# Fitting a nanobody to a bacterial glutaredoxin

How do you grip a surface that is part folded domain and part glycine-rich loop, with greasy side chains scattered among charged ones? That is the problem posed by this site on a glutaredoxin family protein from Microbacteriaceae. A binder has to cover the hydrophobic groups while leaving the polar ones with partners or with water.

The target sequence: MAGRAAGGAIRGLAYAGRMSATVLTLVGKPGCHLCDDARGVVTQVLEGLDATRAAEVTLEERSILDDPALADRFAEEIPVLLIDGRVHNYWRIDAERLRQALVER

The starting nanobody: QVQLVETGGGLVQPGGSLRLSCAASGFTFKFYLMGWARQVPGKGLEWVSYIDSSGRTKYQSSVKGRFTISRDNAKSTVYLQMNSLKPEDTAVYYCARGGSYFFDGLDADAGVYWGQGTQVTVSS

Predicted complex (target, then binder):
């Protein structure tokens, strides 16, 4: 059935790693209103970037419910936005701060 | 809510071609990593290919040169063109959103979303 995979379910091919110039990772969980707000801010910032810059950014989402390591690290701090694996913001995303970080890269 | 719907599977002879499509909805498609995984009978899922927001691609070694992943952001659709098909390509193929090895030690499969799949059978 359609849905979210539990971690560790897919085998065979190791990922080739990150391919985009910049990866944004939003760590949260289902049913989290702050997480939904954060997603809205992130997507709005991405939609406001010029086309060349936007093409070099990939968004991914992770849930602490699906990944024990993320839960251990961030459970009390979600939503968390990471840029290339480094924490950028906790809880509420500042749109202008995010935009500036993306254009300066 | 996130939905992924795969189409285009079927029965084909060895050496033949198929094109799979995946219609996506419920998220801002153009910003997400998309991919294809397959379930070979009697085995677990394995990754086949993925494509990032910029169109950069990666392929499992067994399909490289034969399969081509692509995306149409205006239609929120990802495709898999499968050429020179072999019996070992027989599987249920799933469209997927997400997954990466961005963090060391992260489960690459965490947070992946996929649909119900489409059957591809390569047989004489």
């Amino acid at each position: 059935m359609a849905g979210r995979a539990a971690g560790g379910a897919i085998r065979g091919l190791a990922y080739a790693g990150r391919m985009s110039a910049t990866v944004l990772t939003l760590v949260g969980k289902p049913g989290c209103h702050l997480c939904d707000d954060a997603r809205g801010v992130v997507t709005q910032v991405l939609e406001g970037l010029d086309a060349t810059r936007a093409a070099e950014v990939t968004l991914e989402e992770r849930s602490i419910l699906d990944d024990p390591a993320l839960a251990d690290r961030f459970a009390e701090e979600i939503p968390v936005l990471l840029i290339d694996g480094r924490v950028h913001n906790y809880w509420r995303i500042d749109a202008e701060r995010l935009r500036q970080a993306l254009v300066e890269r | 809510q996130v939905q992924l719907v795969e189409t285009g599977g079927g029965l084909v002879q060895p050496g033949g071609s198929l094109r799979l499509s995946c219609a996506a909805s419920g998220f801002t498609f153009k910003f997400y990593l998309m991919g294809w995984a397959r379930q070979v009978p009697g085995k677990g899922l394995e990754w086949v290919s993925y494509i990032d927001s910029s169109g950069r691609t990666k392929y499992q070694s067994s399909v490289k040169g034969r399969f081509t992943i692509s995306r149409d952001n205006a239609k929120s659709t990802v495709y898999l063109q499968m050429n020179s098909l072999k019996p070992e390509d027989t599987a249920v193929y799933y469209c997927a959103r997400g997954g990466s090895y961005f963090f060391d030690g992260l489960d690459a499969d965490a947070g992946v979303y996929w649909g119900q799949g489409t059957q591809v059978t390569v047989s004489s």

Residues are numbered sequentially along each chain, with no antibody scheme. Every structure and binding verdict here is computed rather than measured. Each step mutates the baseline, meaning the best design so far, and is compared with it.

## 1. K58H and L106E

Together, K58H and L106E are predicted to weaken binding severely. In the baseline, Lys58 in the binder's CDR2 rests against target Ala16 and Met19, while Leu106 in CDR3 meets target Leu70. The variant cannot be placed reliably on the target. A shorter side chain at 58 or a charge beside that leucine could be responsible.

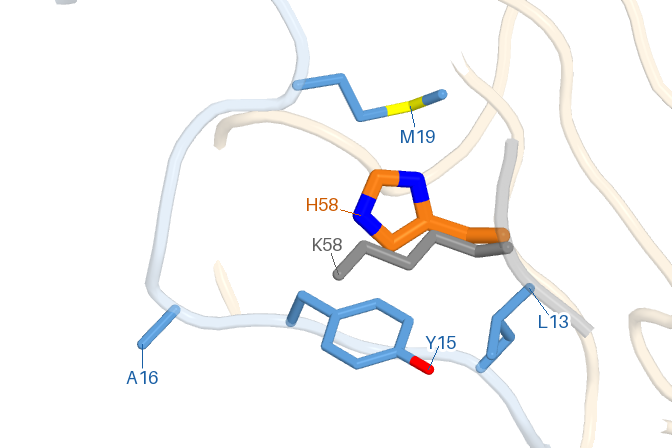
K58H is shown with the old side chain in gray, the new one in orange, and target Leu13, Tyr15, Ala16 and Met19 in blue. Throughout, dashed lines are the polar contacts of just the one model drawn; the description keeps to bonds found in a majority of the models.

## 2. G111K

G111K, in CDR3, is predicted to be strongly deleterious. Gly111 only grazes target Ala5 and Glu61, yet lysine leaves no trustworthy complex. The loop may need glycine's small size or its unusual backbone freedom.

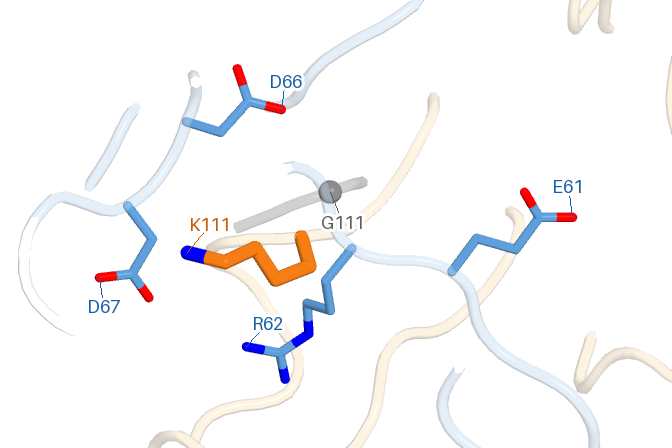
G111K is shown with target Glu61, Arg62, Asp66 and Asp67.

## 3. S100R and Y113G

The CDR3 pair S100R and Y113G is predicted to impair binding greatly. Ser100 makes a backbone hydrogen bond with target Arg62, and Tyr113 brushes target Gly3 and Arg4. With the variant's placement uncertain, the effects of adding a bulky cation and removing a ring cannot be separated.

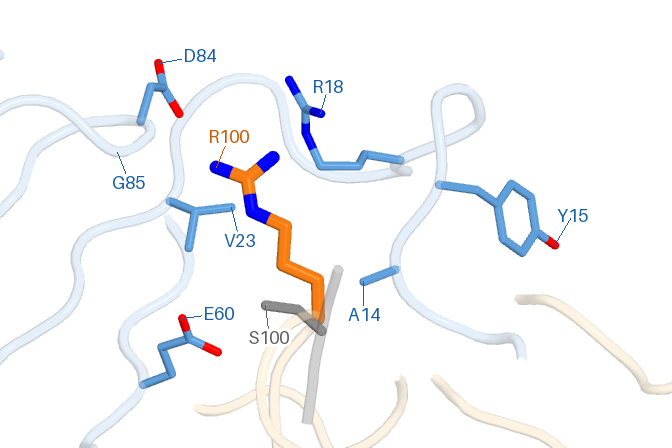
S100R is shown with target residues including Tyr15, Arg18, Glu60 and Asp84.

## 4. Y32W and D52N

Combining Y32W with D52N is predicted to weaken binding sharply. Tyr32 in CDR1 lies against target Leu59 and Glu61, hydrogen bonding to the latter. Asp52 in CDR2 touches target Met19 and hydrogen bonds to Ser20. Tryptophan adds bulk and lacks the hydroxyl, while asparagine removes a charge, but no dependable structure emerges to show which matters.

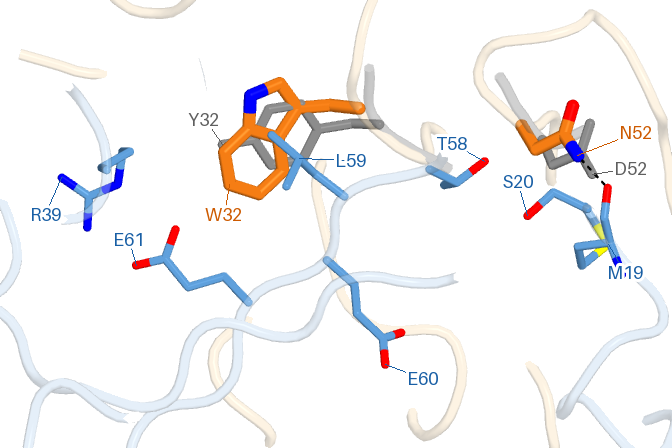
Y32W and D52N are shown with target residues including Met19, Ser20, Leu59 and Glu61.

## 5. Y32Q and S100A

Y32Q with S100A is also predicted to be highly deleterious, and the new contacts are unresolved. Alanine could in principle keep a backbone hydrogen bond to target Arg62, whereas glutamine cannot supply a ring against Leu59 and Glu61. That makes Y32Q a suspect, though it is not tested alone.

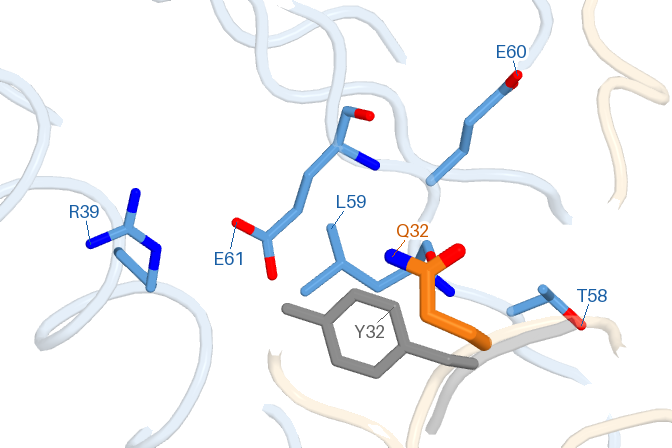
Y32Q is shown with target Arg39, Thr58, Leu59, Glu60 and Glu61.

## 6. A108P

A108P, in CDR3, is predicted to improve binding and joins the baseline. Proline, like alanine, makes only glancing contact with target Arg62. Elsewhere, binder Tyr50 gains contact with target Leu13, and binder Ser53 gains a hydrogen bond to the backbone of target Ala55. Because proline restricts the backbone, it may help by holding CDR3 in a suitable shape.

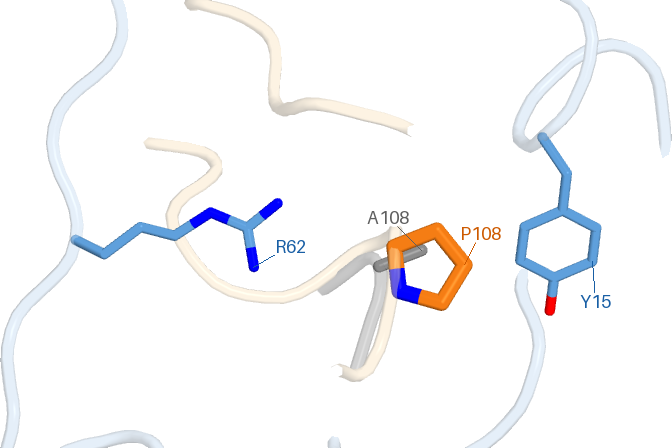
A108P is shown with target Tyr15 and Arg62.

## 7. Y32W and D104E

Pairing Y32W with D104E is predicted to impair binding severely. Asp104 in CDR3 only skims target Arg73, and the variant has no reliable binding geometry. Both tryptophan variants fare badly, hinting that the larger ring fits poorly by target Leu59 and Glu61, although each carries a second mutation.

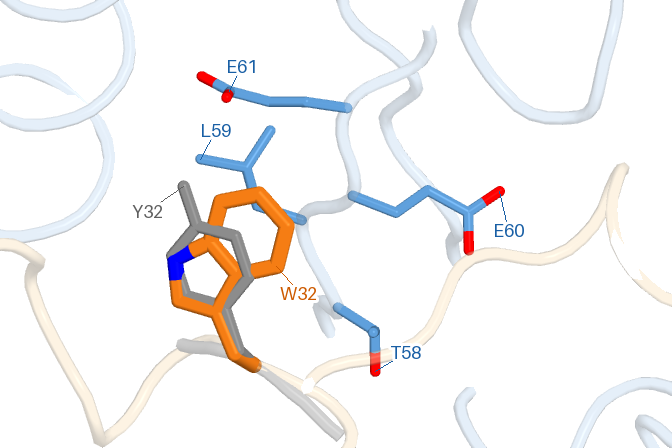
Y32W is shown with target Thr58, Leu59, Glu60 and Glu61.

## 8. K58H

On its own, K58H is predicted to weaken binding greatly. Binder Lys58 now lies against target Leu13, and histidine leaves the complex unresolved. Its short, rigid side chain may be unable to follow lysine's flexible reach. This mutation could have been enough to cause the result in step 1.

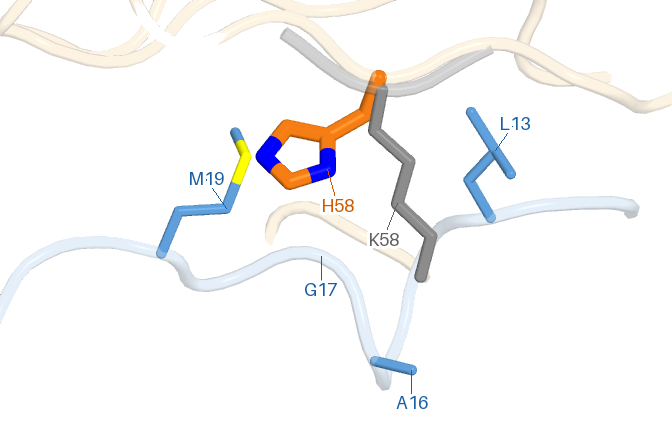
K58H is laid onto the earlier design's pose, with target Leu13, Ala16, Gly17 and Met19.

## 9. V112T

The CDR3 mutation V112T is predicted to be strongly deleterious. Val112 lightly contacts target Gly3, Arg4 and Ala5, and the variant finds no convincing fit. Threonine is similar in shape but more polar, so hydrophobicity may matter here. The faint contacts do not explain so large an effect.

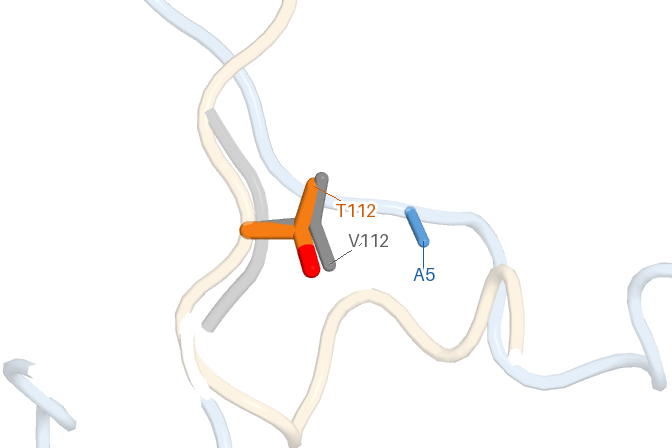
V112T is laid onto the earlier design's pose, with target Ala5.

## 10. L106P

L106P is predicted to impair binding. Leucine sits against Ala69 and Leu70 on a target helix, while proline only brushes Asp67 and Ala69. Binder Ser53 and Ser100 lose hydrogen bonds and Phe103 leaves target Gly85, although binder Tyr101 gains a backbone hydrogen bond to target Glu60. Losing leucine's hydrophobic reach is a plausible cause.

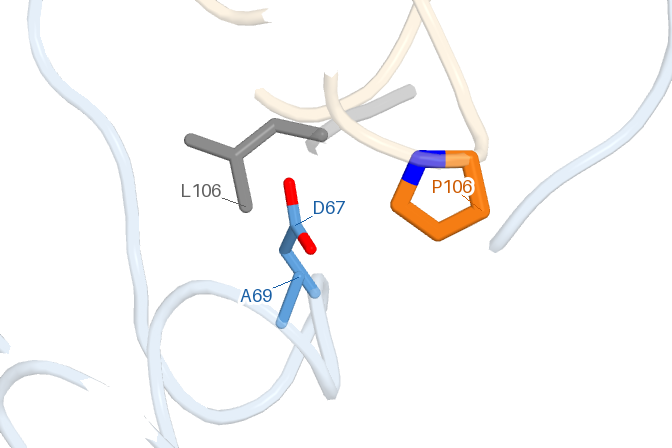
L106P is shown with target Asp67 and Ala69, the old binder laid onto the new pose.

## 11. F31H and K58S

F31H plus K58S is predicted to weaken binding drastically. Phe31 in CDR1 nestles against target Leu46 and Glu47 and pairs its backbone with that of Leu59. Histidine makes that ring more polar, while serine at 58 probably falls short of target Leu13. Either could account for the lack of a credible complex.

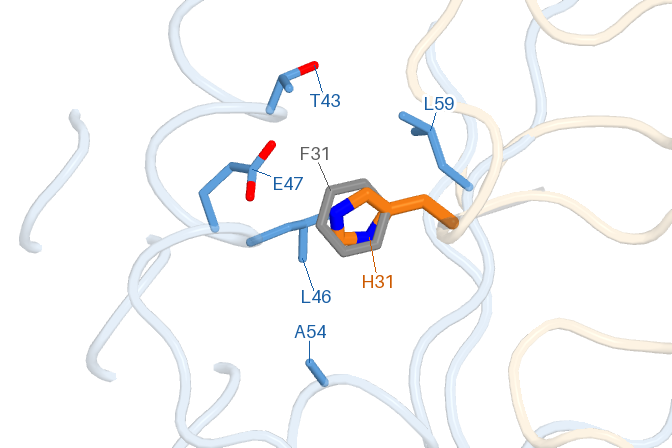
F31H is laid onto the earlier design's pose, with target residues including Leu46, Glu47 and Leu59.

## 12. F31E and D52N

Introducing F31E and D52N is predicted to be severely deleterious, and the variant's position is unclear. Glutamate would put a negative charge where phenylalanine meets target Leu46 and Glu47, a likely mismatch with both. The change to binder Asp52, which touches target Met19, may also contribute.

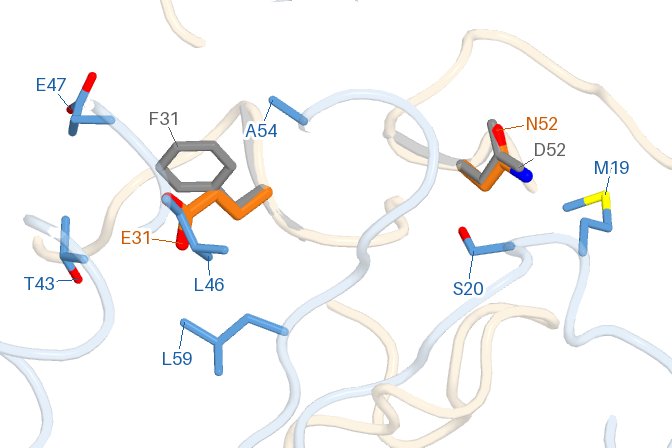
F31E and D52N are laid onto the earlier design's pose, with target residues including Met19, Ser20, Leu46 and Glu47.

## 13. G105S and P108S

G105S and P108S are jointly predicted to impair binding. Binder position 105 has no lasting target contact before or after, and the light touch at 108 moves from target Arg62 to Gly8. CDR3 gains contacts with target Ala5, Gly7 and Gly8 but loses others with Thr25 and Arg62. Removing proline may loosen the loop, though G105S could also reshape it.

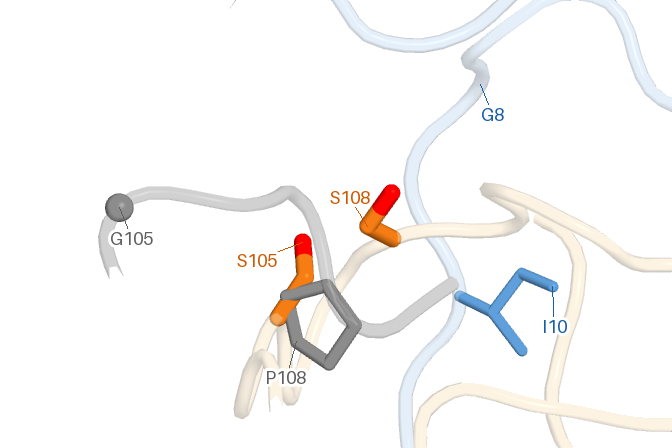
P108S and G105S are shown with target Gly8 and Ile10, the old binder laid onto the new pose.

## 14. K58M

K58M is predicted to be roughly neutral, so the baseline keeps lysine. Methionine contacts target Met19 instead of Leu13, while binder Ser53 and Phe103 lose contacts with target Ala55 and Thr25, respectively. Set beside the histidine result, this suggests that a long, flexible chain matters more here than a positive charge.

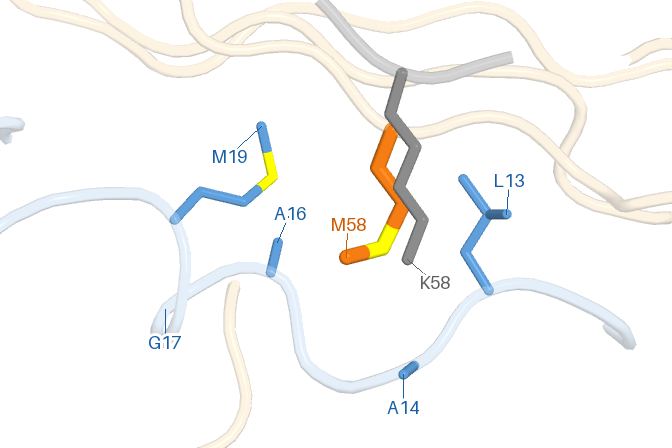
K58M is shown with target Leu13, Ala14, Ala16, Gly17 and Met19.

## 15. Y50P and D52A

The CDR2 pair Y50P and D52A is predicted to strengthen binding greatly, and both mutations enter the baseline. Tyr50 contacts target Leu13, whereas Pro50 meets Met19, which Ala52 touches just as aspartate does. Binder Phe31 gains contact with target Thr43, and binder Leu106 with target Arg62. The binder's Ser53–Ala55 and Ser100–Arg62 hydrogen bonds to the target disappear, as does its Phe103 contact with target Thr25.

Smaller, nonpolar side chains may give Met19 a better seat and let the whole interface settle. Neither mutation can take the credit alone.

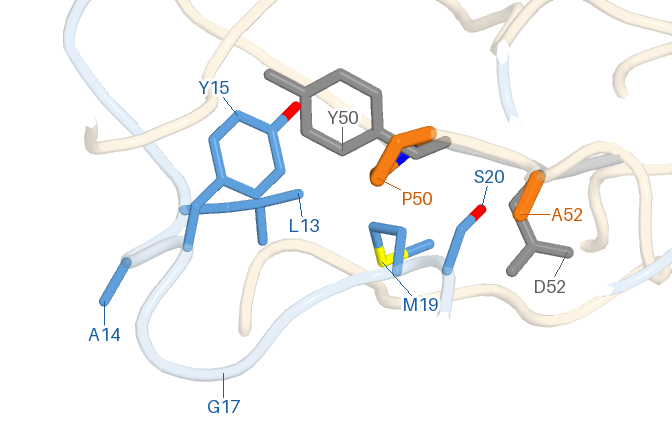
Y50P and D52A are shown with target residues including Leu13, Tyr15, Met19 and Ser20.

## 16. P108E and D109L

P108E with D109L is predicted to be deleterious. Glu108 grazes target Ile10 and Tyr15 as well as Arg62. Leu109 spreads along target Gly7 through Ile10 but lacks aspartate's hydrogen bond to the Ile10 backbone. Binder Arg56 gains a hydrogen bond to the target's Met19 backbone and a salt bridge with Glu56. These gains apparently do not repay the loss of proline, aspartate or both.

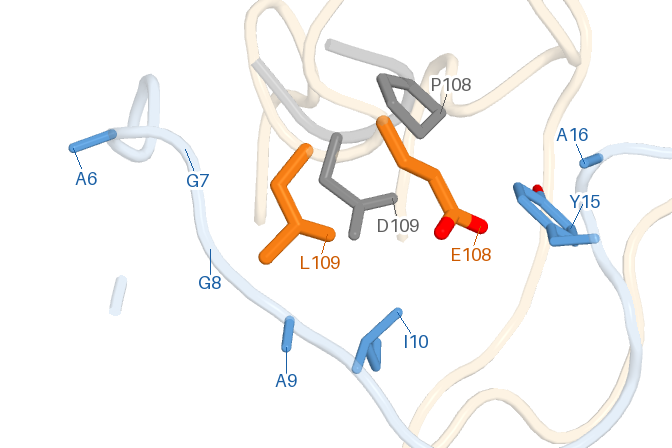
D109L and P108E are shown with target residues including Gly7, Gly8, Ala9, Ile10 and Tyr15.

## 17. D107H

In CDR3, D107H is predicted to weaken binding. Asp107 makes a backbone hydrogen bond with target Arg62, which histidine scarcely reaches. Binder Lys58 also loses its hydrogen bond to target Ala16, and binder Phe103 leaves target Val23 and Asp84. A negative charge near the arginine may help position the loop.

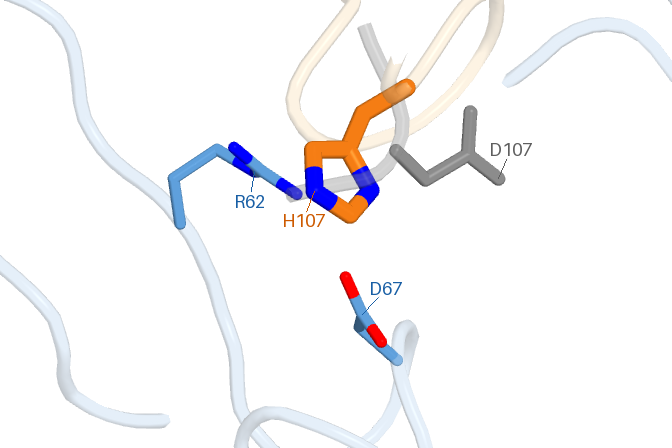
D107H is shown with target Arg62 and Asp67.

## 18. R56V and P108W

R56V alongside P108W is predicted to impair binding. Valine in CDR2 keeps only a trace of arginine's contact with target Met19, and tryptophan trades proline's brush with target Arg62 for no stable contact. Binder Phe103 shifts from target Val23, Asp84 and Gly85 to Leu70 and Leu82. Thinner cover for Met19 or a rearranged CDR3 could be the cause.

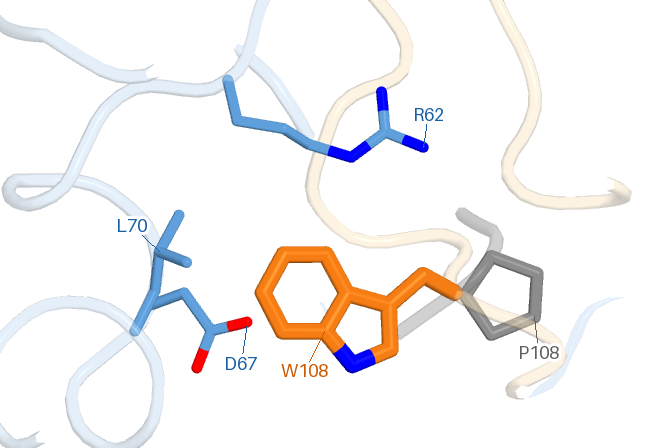
P108W is shown with target Arg62, Asp67 and Leu70.

## The best design

The design from step 15 ranks highest. It carries Y50P, D52A and A108P and is predicted to bind far better than the start.

Its sequence: QVQLVETGGGLVQPGGSLRLSCAASGFTFKFYLMGWARQVPGKGLEWVSPIASSGRTKYQSSVKGRFTISRDNAKSTVYLQMNSLKPEDTAVYYCARGGSYFFDGLDPDAGVYWGQGTQVTVSS

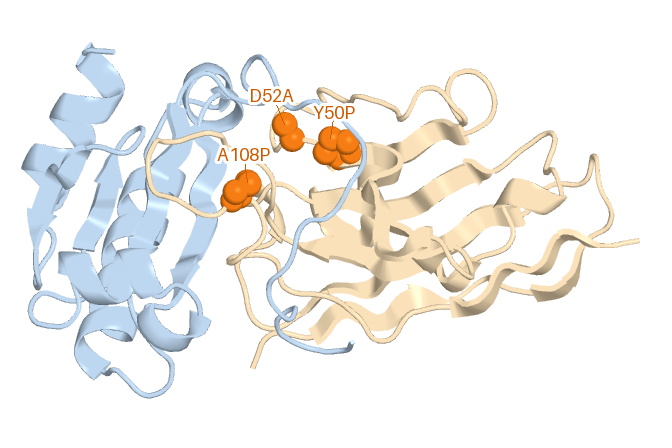
The final complex is shown with the target in pale blue, the binder in pale orange and the side chains that differ from the start as orange spheres.

## What this target wants

On the target's folded face, the predictions favor aromatic CDR1 residues: Phe31 against target Thr43, Leu46 and Glu47, and Tyr32 against target Leu59 and Glu61. In CDR3, Tyr101 and Phe103 cover target Val23, a hydrophobic Leu106 reaches target Leu70, and Asp107 sits by target Arg62.

Around target Met19, they favor the small, nonpolar combination of Pro50 and Ala52, flanked by Arg56 and a long, flexible side chain at 58. The target's N-terminal stretch is held by framework residues Leu45, Trp47 and Trp114, which gather around target Ile10 and form backbone hydrogen bonds, with help from binder Asp109.

Binder positions with little side-chain contact matter too: the predictions favor Pro108, Gly111 and Val112, perhaps for loop shape. They argue directly against histidine at 58 or 107, proline at 106, lysine at 111 and threonine at 112. They also discourage replacing Phe31 or Tyr32, although that evidence comes only from paired mutations.